# Reshaping a nanobody against an Arabidopsis glycosyltransferase

The target was glycosyltransferase family protein 64 C3 from Arabidopsis thaliana: DPDPCDATNQREFQKLRSDQITVLINGYSEYRIPLLQTIVASYSSSSIVSSILVLWGNPSTPDQLLDQLYQNLTQYSPGSASISLIQQSSSSLNARFLPRSSVDTRAVLICDDDVEIDQRSLEFAFSVWKSNPDRLVGTFVRSHGFDLQGKEWIYTVHPDKYSIVLTKFMMMKQDYLFEYSCKGGVEMEEMRMIVDQMRNCEDILMNFVAADRLRAGPIMVGAERVRDWGDARNEEVEERVRDVGLSSRRVEHRKRRGNCIREFHRVMGKMPLMYSYGKVVNSVGEQGLCRKAGKLVFCDRD

The starting binder was a 123-residue nanobody: QVQLQESGGGLVQPGGSLRLSCAASGFTFSDYWMSWVRQAPGEGREWVSDISGSGGYTYYADSVKGRFTIARDNVKNTLYLLMDSLKSDDTAVYYCARELYYDSSGEAYFDYWGQGTQVTVSS

A model of the two together, with the target as the first chain:
């Protein structure tokens, strides 16, 4: 394995492909393999996907199972995208953002093994990203906030603004991988250690990196169809043998991620996250309803 | 082989105290977050508390906060739950569980569970 932080392995942006993306998708649960195979097959059929790298984050998985997984991924994914299975040497969540010499596209899509969006929405997200190549672009968002009573930063959801894109679907410029993994000196080293200690929050840290570099928030895009098997509130979620789907556990998760935000703020000495407002949708003709000749019709139509 | 074995349960009066232990073997204990999860008769499972691999971060469900203390001894590979001011509502089988990973929705998967130890709080 080459040194992912050897700068001589970084390609110039202009020499990277502009017409396609590379999908980086995490997997580590044997129970999720059928879902993972479905998601990979779906994205591989898109003409904008050059390659899919399946990053297997469970180092204890037997080689025999991984060989079978690779064969299934390639057999049941008839699109033109190349498919790779990479067994990671550790379970560190930071490893999902390692730079890789096989990434030859300007954009990467970071995604998880439990969420799929439809092909038209994938293409739309890429169009939005191409117009905003320095921004993180995604379909699932959250917010930081300041709790005045507790006098601390928190992880939350606001109805009208956001500052954090989730790795469920996060499209970004590929050089953010190098920024996250290889730059920022001792501050970034400490923050990556916090991710390892919390076994959480790599997505929040990437949002910190992007916001600090850009001085702007991310962009939320709408999707026409979303399948989200990881959210226990959805009807399509299978009962998991070890799923404890308890409300107090969801509160712990928010508190743990809030603690990450507070620790990242402490290490950096500032809060780089910035709010964005509004969602970009693939719809031009809907501008509300107007009354014309006694009928309600969309405004601004001839 | 990963093994988790709980002990320390029993019958106690309301207001009493118990200390639960969970002996861990077959893995590098200090690398993993560990949780206590309980299940009362006829109820679903309720997450109680968790602790980071180093012990530096702890979290509690609101129902037990201030009364229960999670701890770990990474030399002895043992997880503890110190339960004070016990109430009848605390009656349950208590399991220790190893956290493997979070999914993209923020739900933790527990890949190994102990057999459980019964705690009964009755007047």
């Amino acid at each position: 394995d080459p040194d992912p932080c050897d700068a001589t392995n970084q390609r110039e942006f202009q020499k990277l492909r502009s017409d396609q993306i590379t999908v980086l998708i995490n997997g580590y649960s044997e129970y999720r393999i059928p879902l993972l195979q479905t998601i990979v097959a779906s994205y591989s059929s898109s003409s904008i996907v050059s390659s899919i790298l399946v990053l297997w984050g469970n180092p204890s998985t037997p080689d025999q199972l991984l060989d079978q997984l690779y064969q299934n991924l390639t057999q049941y994914s008839p699109g033109s995208a190349s498919i790779s299975l990479i067994q990671q040497s550790s379970s560190s969540l930071n490893a999902r953002f390692l730079p890789r010499s096989s990434v030859d596209t300007r954009a990467v899509l970071i995604c998880d093994d439990d969420v799929e969006i439809d092909q038209r929405s994938l293409e739309f997200a890429f169009s939005v990203w191409k117009s905003n190549p320095d921004r993180l672009v995604g379909t699932f968002v959250r917010s930081h906030g300041f709790d005045l009573q507790g006098k601390e930063w928190i992880y939350t959801v606001h109805p009208d603004k956001y500052s954090i894109v989730l790795t469920k679907f996060m499209m970004m410029k590929q050089d953010y991988l190098f920024e996250y993994s290889c730059k920022g000196g001792v501050e970034m080293e400490e923050m990556r250690m916090i991710v390892d200690q919390m076994r959480n929050c790599e997505d929040i840290l990437m949002n910190f990196v992007a916001a600090d570099r850009l001085r702007a928030g991310p962009i939320m895009v709408g999707a026409e169809r979303v399948r989200d098997w990881g959210d226990a509130r959805n009807e399509e979620v299978e009962e998991r043998v070890r799923d404890v789907g308890l409300s107090s556990r969801r509160v712990e998760h928010r508190k743990r991620r809030g603690n990450c935000i507070r620790e990242f703020h402490r290490v950096m000495g500032k809060m780089p996250l910035m709010y964005s407002y509004g969602k970009v949708v693939n719809s031009v003709g809907e501008q509300g309803l107007c009354r014309k000749a006694g009928k309600l019709v969309f405004c601004d139509r001839d | 082989q990963v093994q988790l074995q709980e002990s320390g349960g029993g019958l106690v009066q309301p207001g009493g105290s118990l200390r639960l232990s969970c002996a861990a073997s077959g893995f590098t204990f200090s690398d993993y977050w560990m949780s206590w999860v309980r299940q009362a008769p006829g109820e679903g499972r309720e997450w109680v508390s968790d602790i980071s691999g180093s012990g530096g971060y702890t979290y509690y469900a609101d129902s037990v906060k201030g009364r229960f203390t999670i701890a770990r001894d990474n030399v002895k590979n043992t997880l503890y739950l110190l339960m004070d001011s016990l109430k009848s509502d605390d009656t349950a089988v208590y399991y220790c569980a190893r956290e493997l990973y979070y999914d993209s929705s923020g739900e933790a998967y527990f890949d190994y569970w102990g057999q459980g130890t019964q705690v009964t709080v009755s007047s």

The site was rich in charge. Binder D50 and E99 formed salt bridges with the target's helical R249 and R256, while the nanobody's CDR3 loop reached toward an acidic target loop, D112 to D114. Numbering runs sequentially along each chain, without an antibody scheme.

Every structure and change in binding described here was predicted, not measured. Each step made substitutions in the baseline, the best design up to that point.

## Step 1: Y101E and A108G

Modeling suggested that, with Y101E and A108G in CDR3, the binder roughly retained its affinity. Glutamate gave up the tyrosine's packing against target Y28 and S29, and glycine only grazed target R249, where alanine had rested. The baseline stayed unchanged.

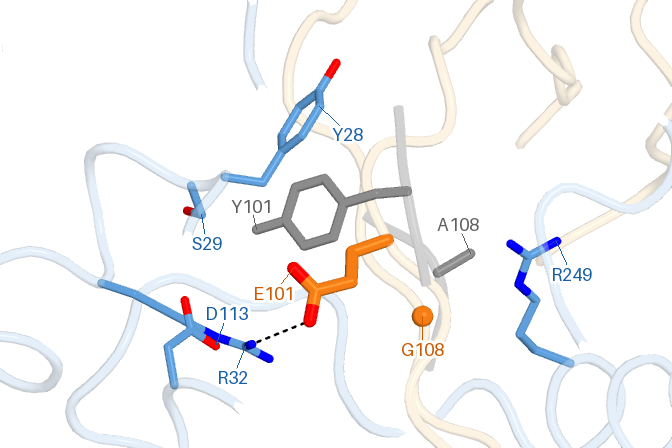
Y101E and A108G near target Y28, S29 and R249, with old side chains gray, new ones orange and target residues blue. Only one of the repeated predictions is pictured each time, with dashes for its possible hydrogen bonds; some don't hold up in repeat predictions, and the text doesn't count them.

## Step 2: S105R and A108G

Next came S105R with A108G, giving a binder predicted to be about as tight as the baseline. Arginine traded serine's hydrogen bond to target K168 for salt bridges with target D113 and D114. It also sat beside the positive target R32, which lost its bridge to binder D103. Gains and costs may have canceled, and the pair was dropped.

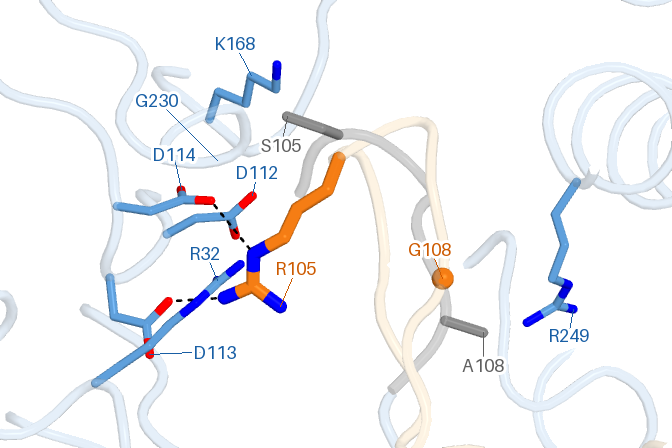
S105R and A108G with target R32, D113, D114, K168 and R249.

## Step 3: A108G

For A108G alone, the interface was predicted to bind better, making it the new baseline. Removing the methyl group reduced contact with target R249, so the contacts do not explain the gain. Glycine's backbone freedom may have helped CDR3 settle, a benefit that Y101E and S105R had apparently offset.

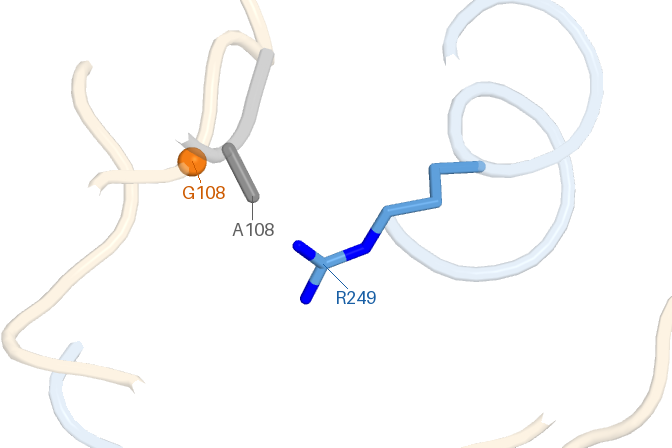
A108G beside target R249.

## Step 4: Y109F

With Y109F in CDR3, binding was expected to stay level, and the baseline stood. Losing the hydroxyl removed a hydrogen bond to target R32, but the ring lay against target R32 and R242, perhaps in compensation.

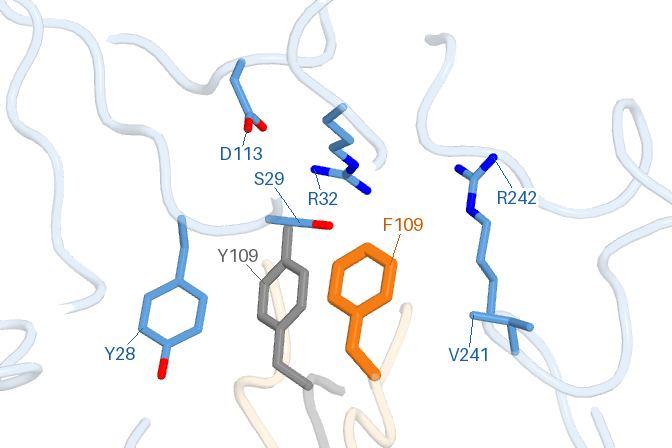
Y109F with target R32 and R242.

## Step 5: G108P

The computed outcome of G108P was probably negative for binding, so glycine stayed. Proline packed against target R249, but the binder shifted, losing hydrogen bonds from its W47 and S104 to target S248 and D112, respectively. A rigid backbone may fit poorly here.

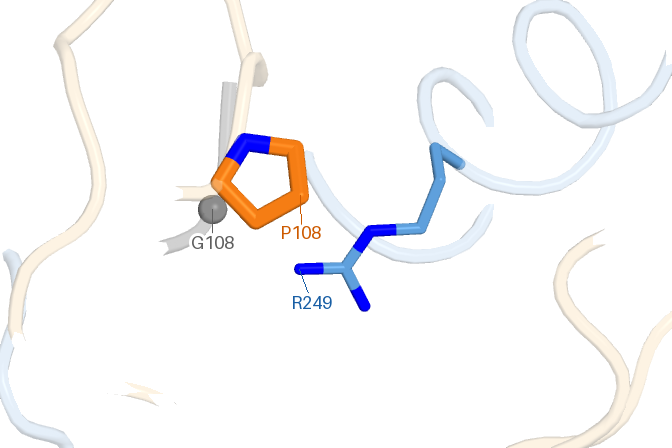
G108P beside target R249.

## Step 6: E107Y

Versus the baseline, E107Y was predicted to bind slightly worse and was set aside. This CDR3 glutamate had no stable partner in the baseline, whereas tyrosine leaned on target D243. The added contact does not account for the small loss.

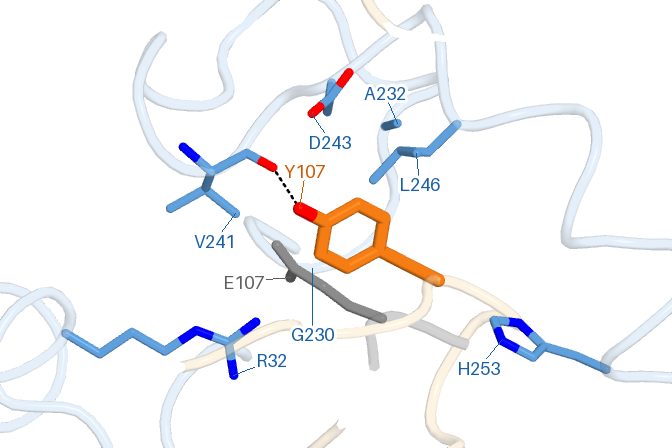
E107Y with target D243, L246 and H253.

## Step 7: G53Y

Modeling suggested that G53Y, in CDR2, cost the binder a great deal of affinity. Glycine had made no lasting target contact, yet with tyrosine the binder could not be placed reliably. The loop may need glycine's small size or unusual backbone angles, and glycine was retained.

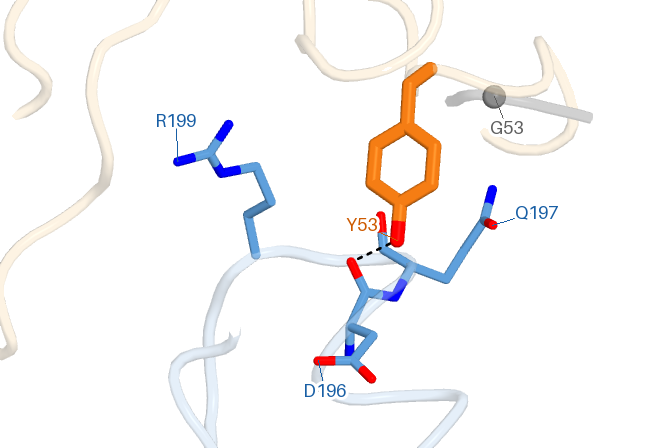
G53Y with target D196, Q197 and R199.

## Step 8: Y59F and S105D

Evaluated together, Y59F and S105D gave a binder predicted to be tighter, and both were carried forward. In CDR2, phenylalanine lost a hydrogen bond to target N259 but kept packing against target K255 and R256 and added the hydrophobic M198. In CDR3, aspartate replaced a hydrogen bond to target K168 with salt bridges to target K168 and R142, despite the nearby D228 and D231. Either substitution could have supplied the gain.

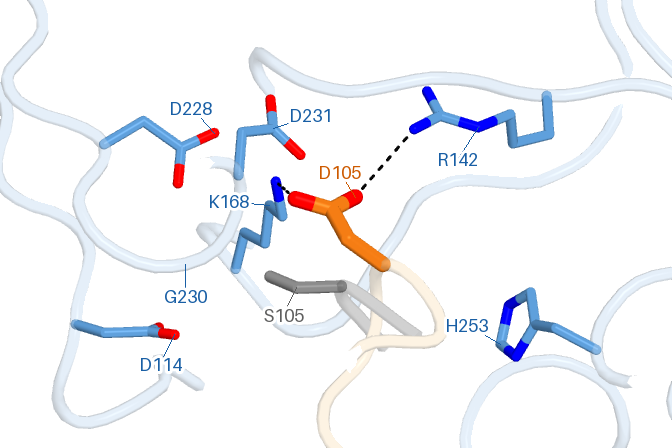
S105D among target R142, K168, D228 and D231.

## Step 9: Y57H, E99Y, Y101S and Y112Q

For the Y57H, E99Y, Y101S and Y112Q variant, predicted binding was far worse, and the set was discarded. No trustworthy pose emerged. Previously, binder Y57 had contacted target Q197, M198 and E263, binder E99 had bridged target R249 and R256, and binder Y101 had rested on target Y28. Binder Y112 had no regular partner. Losing the salt bridges is one plausible cause, but no substitution was isolated.

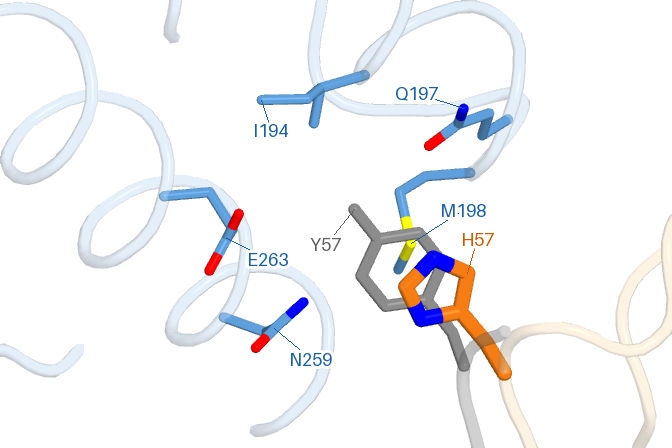
Y57H with target Q197, M198 and E263.

## Step 10: F59Y, D103Q and D105S

With F59Y, D103Q and D105S, binding was expected to decrease, so the baseline held. This undid step 8 and also removed the salt bridge from binder D103 to target R32. The pose moved, and the neutral glutamine and serine hardly reached the target, suggesting that at least one of the lost charges had been useful.

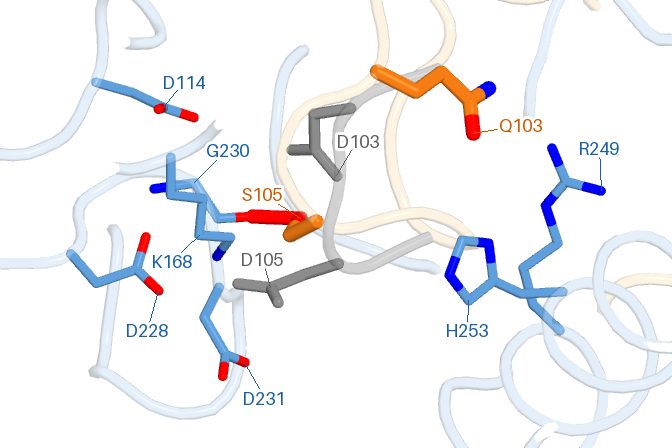
D105S and D103Q with target D114, K168 and R249.

## Step 11: F59Y, L100T and D105S

The computed effect of F59Y, L100T and D105S was negative for binding, and none was kept. Threonine gained packing against target Y28 in a shifted pose, but serine lacked aspartate's salt bridges and tyrosine missed target M198. Both variants that reversed step 8 thus fell behind, supporting that pair without separating its members.

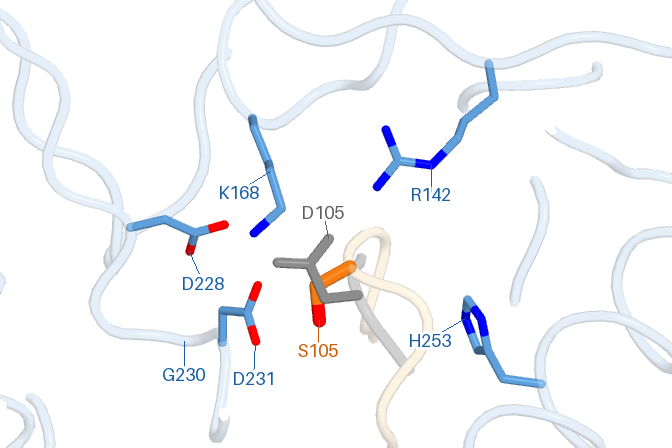
D105S with target R142, K168 and H253.

## Step 12: Y101L, D103G, S104G, G106K and Y112H

Versus the baseline, the combination of Y101L, D103G, S104G, G106K and Y112H was predicted to bind slightly better. All five CDR3 substitutions were adopted.

The binder repositioned, with leucine lying against target R199 and R256 where tyrosine had met target Y28. The backbone of binder G104 hydrogen-bonded to target N200, E202 and R257, a close approach that glycine may permit. Binder K106 brought a complementary charge to target D112 and D114. Against this, binder G103 lacked the bridge to target R32, and binder D105 lost target K168. Binder position 112 still had no consistent contact, and individual contributions remained unresolved.

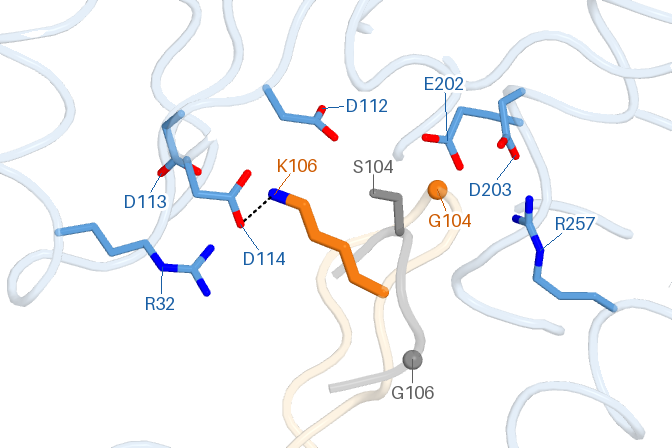
S104G and G106K with target D112, D114, E202 and R257.

## Step 13: Y102E

Modeling suggested that Y102E left affinity about the same, and the baseline remained. Where tyrosine had only brushed the target, glutamate packed against target Y28 and formed a salt bridge with target R32. Its closeness to the acidic target D113, and a lost bridge between binder K106 and target D112, may have offset this.

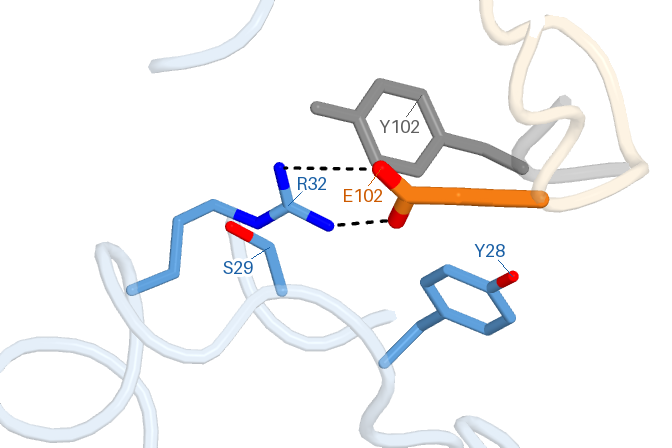
Y102E with target Y28, S29 and R32.

## Step 14: F110Y

F110Y, in CDR3, gave a binder predicted to be as tight as the baseline, and it was not adopted. Tyrosine kept target V244, added packing against target L246 and R249, and hydrogen-bonded to the latter. Hydrogen bonds to the backbone of target M198 and G245 disappeared elsewhere, possibly evening the balance.

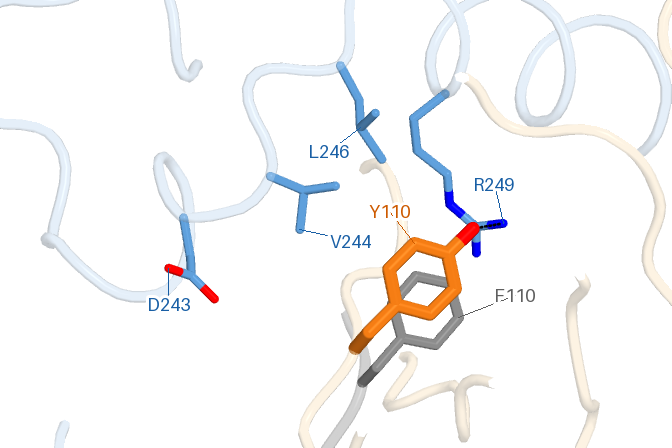
F110Y with target V244, L246 and R249.

## Step 15: L101F and Y102E

For L101F with Y102E, the interface was predicted to bind better, and the pair joined the baseline. Glutamate again met target Y28 and R32, while phenylalanine kept leucine's partners, target R199 and R256. Since Y102E alone had been neutral, phenylalanine seemed to matter, by itself or together with glutamate. A flat aromatic ring may suit arginines better than a branched chain does.

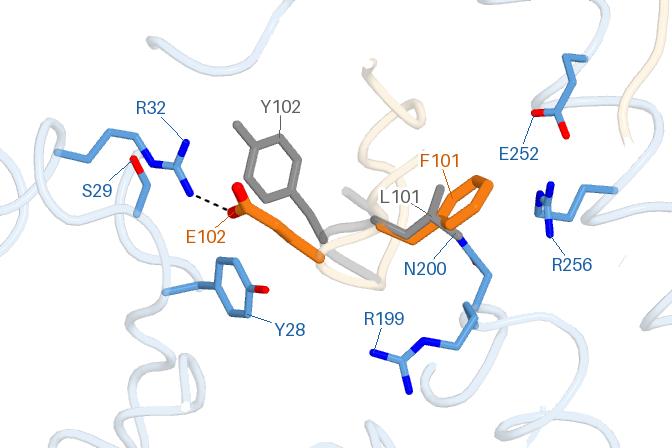
Y102E and L101F with target Y28, R32, R199 and R256.

## Step 16: E102Y and F110Y

With E102Y and F110Y, binding was expected to stay level, leaving the baseline in place. Binder Y102 packed against target R32 in place of the salt bridge, and binder Y110 kept target V244 but lost R249. This suggested that the glutamate was dispensable, pointing again to binder F101.

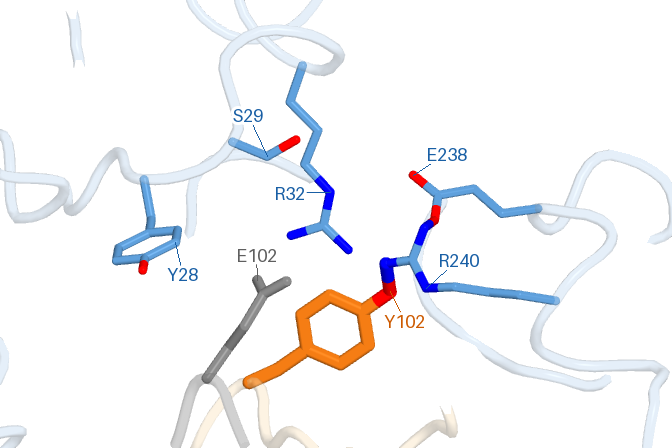
E102Y with target Y28, S29 and R32.

## Step 17: G108N

The computed outcome of G108N was flat for binding, so glycine remained. Its backbone hydrogen bond to target R249 gave way to glancing contacts with target R199, N200, R249 and R256. A new hydrogen bond from binder Y57 to target Q197 may have compensated.

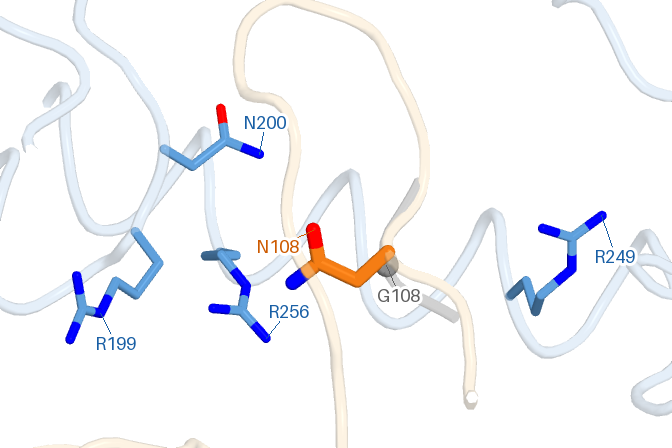
G108N with target R199, N200, R249 and R256.

## What this target wants from a binder

The best design came from step 15: QVQLQESGGGLVQPGGSLRLSCAASGFTFSDYWMSWVRQAPGEGREWVSDISGSGGYTFYADSVKGRFTIARDNVKNTLYLLMDSLKSDDTAVYYCARELFEGGDKEGYFDHWGQGTQVTVSS

It carried Y59F, Y101F, Y102E, D103G, S104G, S105D, G106K, A108G and Y112H. Its interface was modeled with confidence, and it was predicted to bind far better than the start.

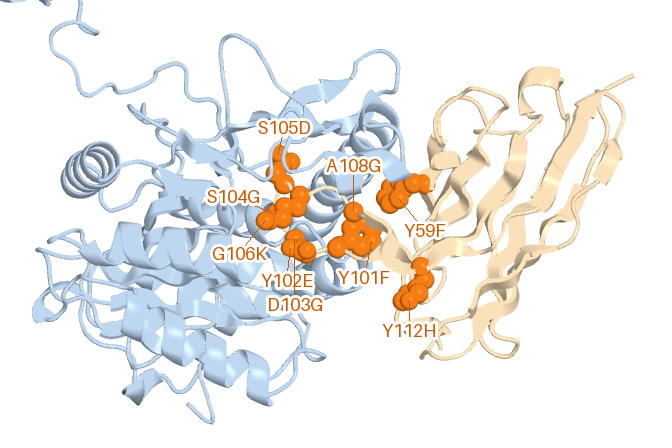
The final complex, with the target pale blue, the binder pale orange and side chains that differ from the start as orange spheres.

The predictions favored aromatic rings against the target's long basic side chains: binder W33 and F101 on target R199 and R256, and binder F59 on target K255 and R256. Binder V37, F110 and W113 covered the hydrophobic target V244.

They also favored locally matched charges in CDR3, with aspartate at 105 facing target R142 and R257, and lysine at 106 facing target D113 and D114. Glycines at binder 104 and 108 engaged the target through their backbones. Of the adopted substitutions, only A108G showed a predicted gain alone, and asparagine later served equally well there. Binder 102 accepted tyrosine or glutamate, while 109 and 110 accepted phenylalanine or tyrosine.

In the binder, the predictions argued against tyrosine at 53, mildly against tyrosine at 107, and probably against proline at 108. They also disfavored replacing Y57, E99, Y101 and Y112 at once as in step 9, and both combinations that gave up F59 and D105.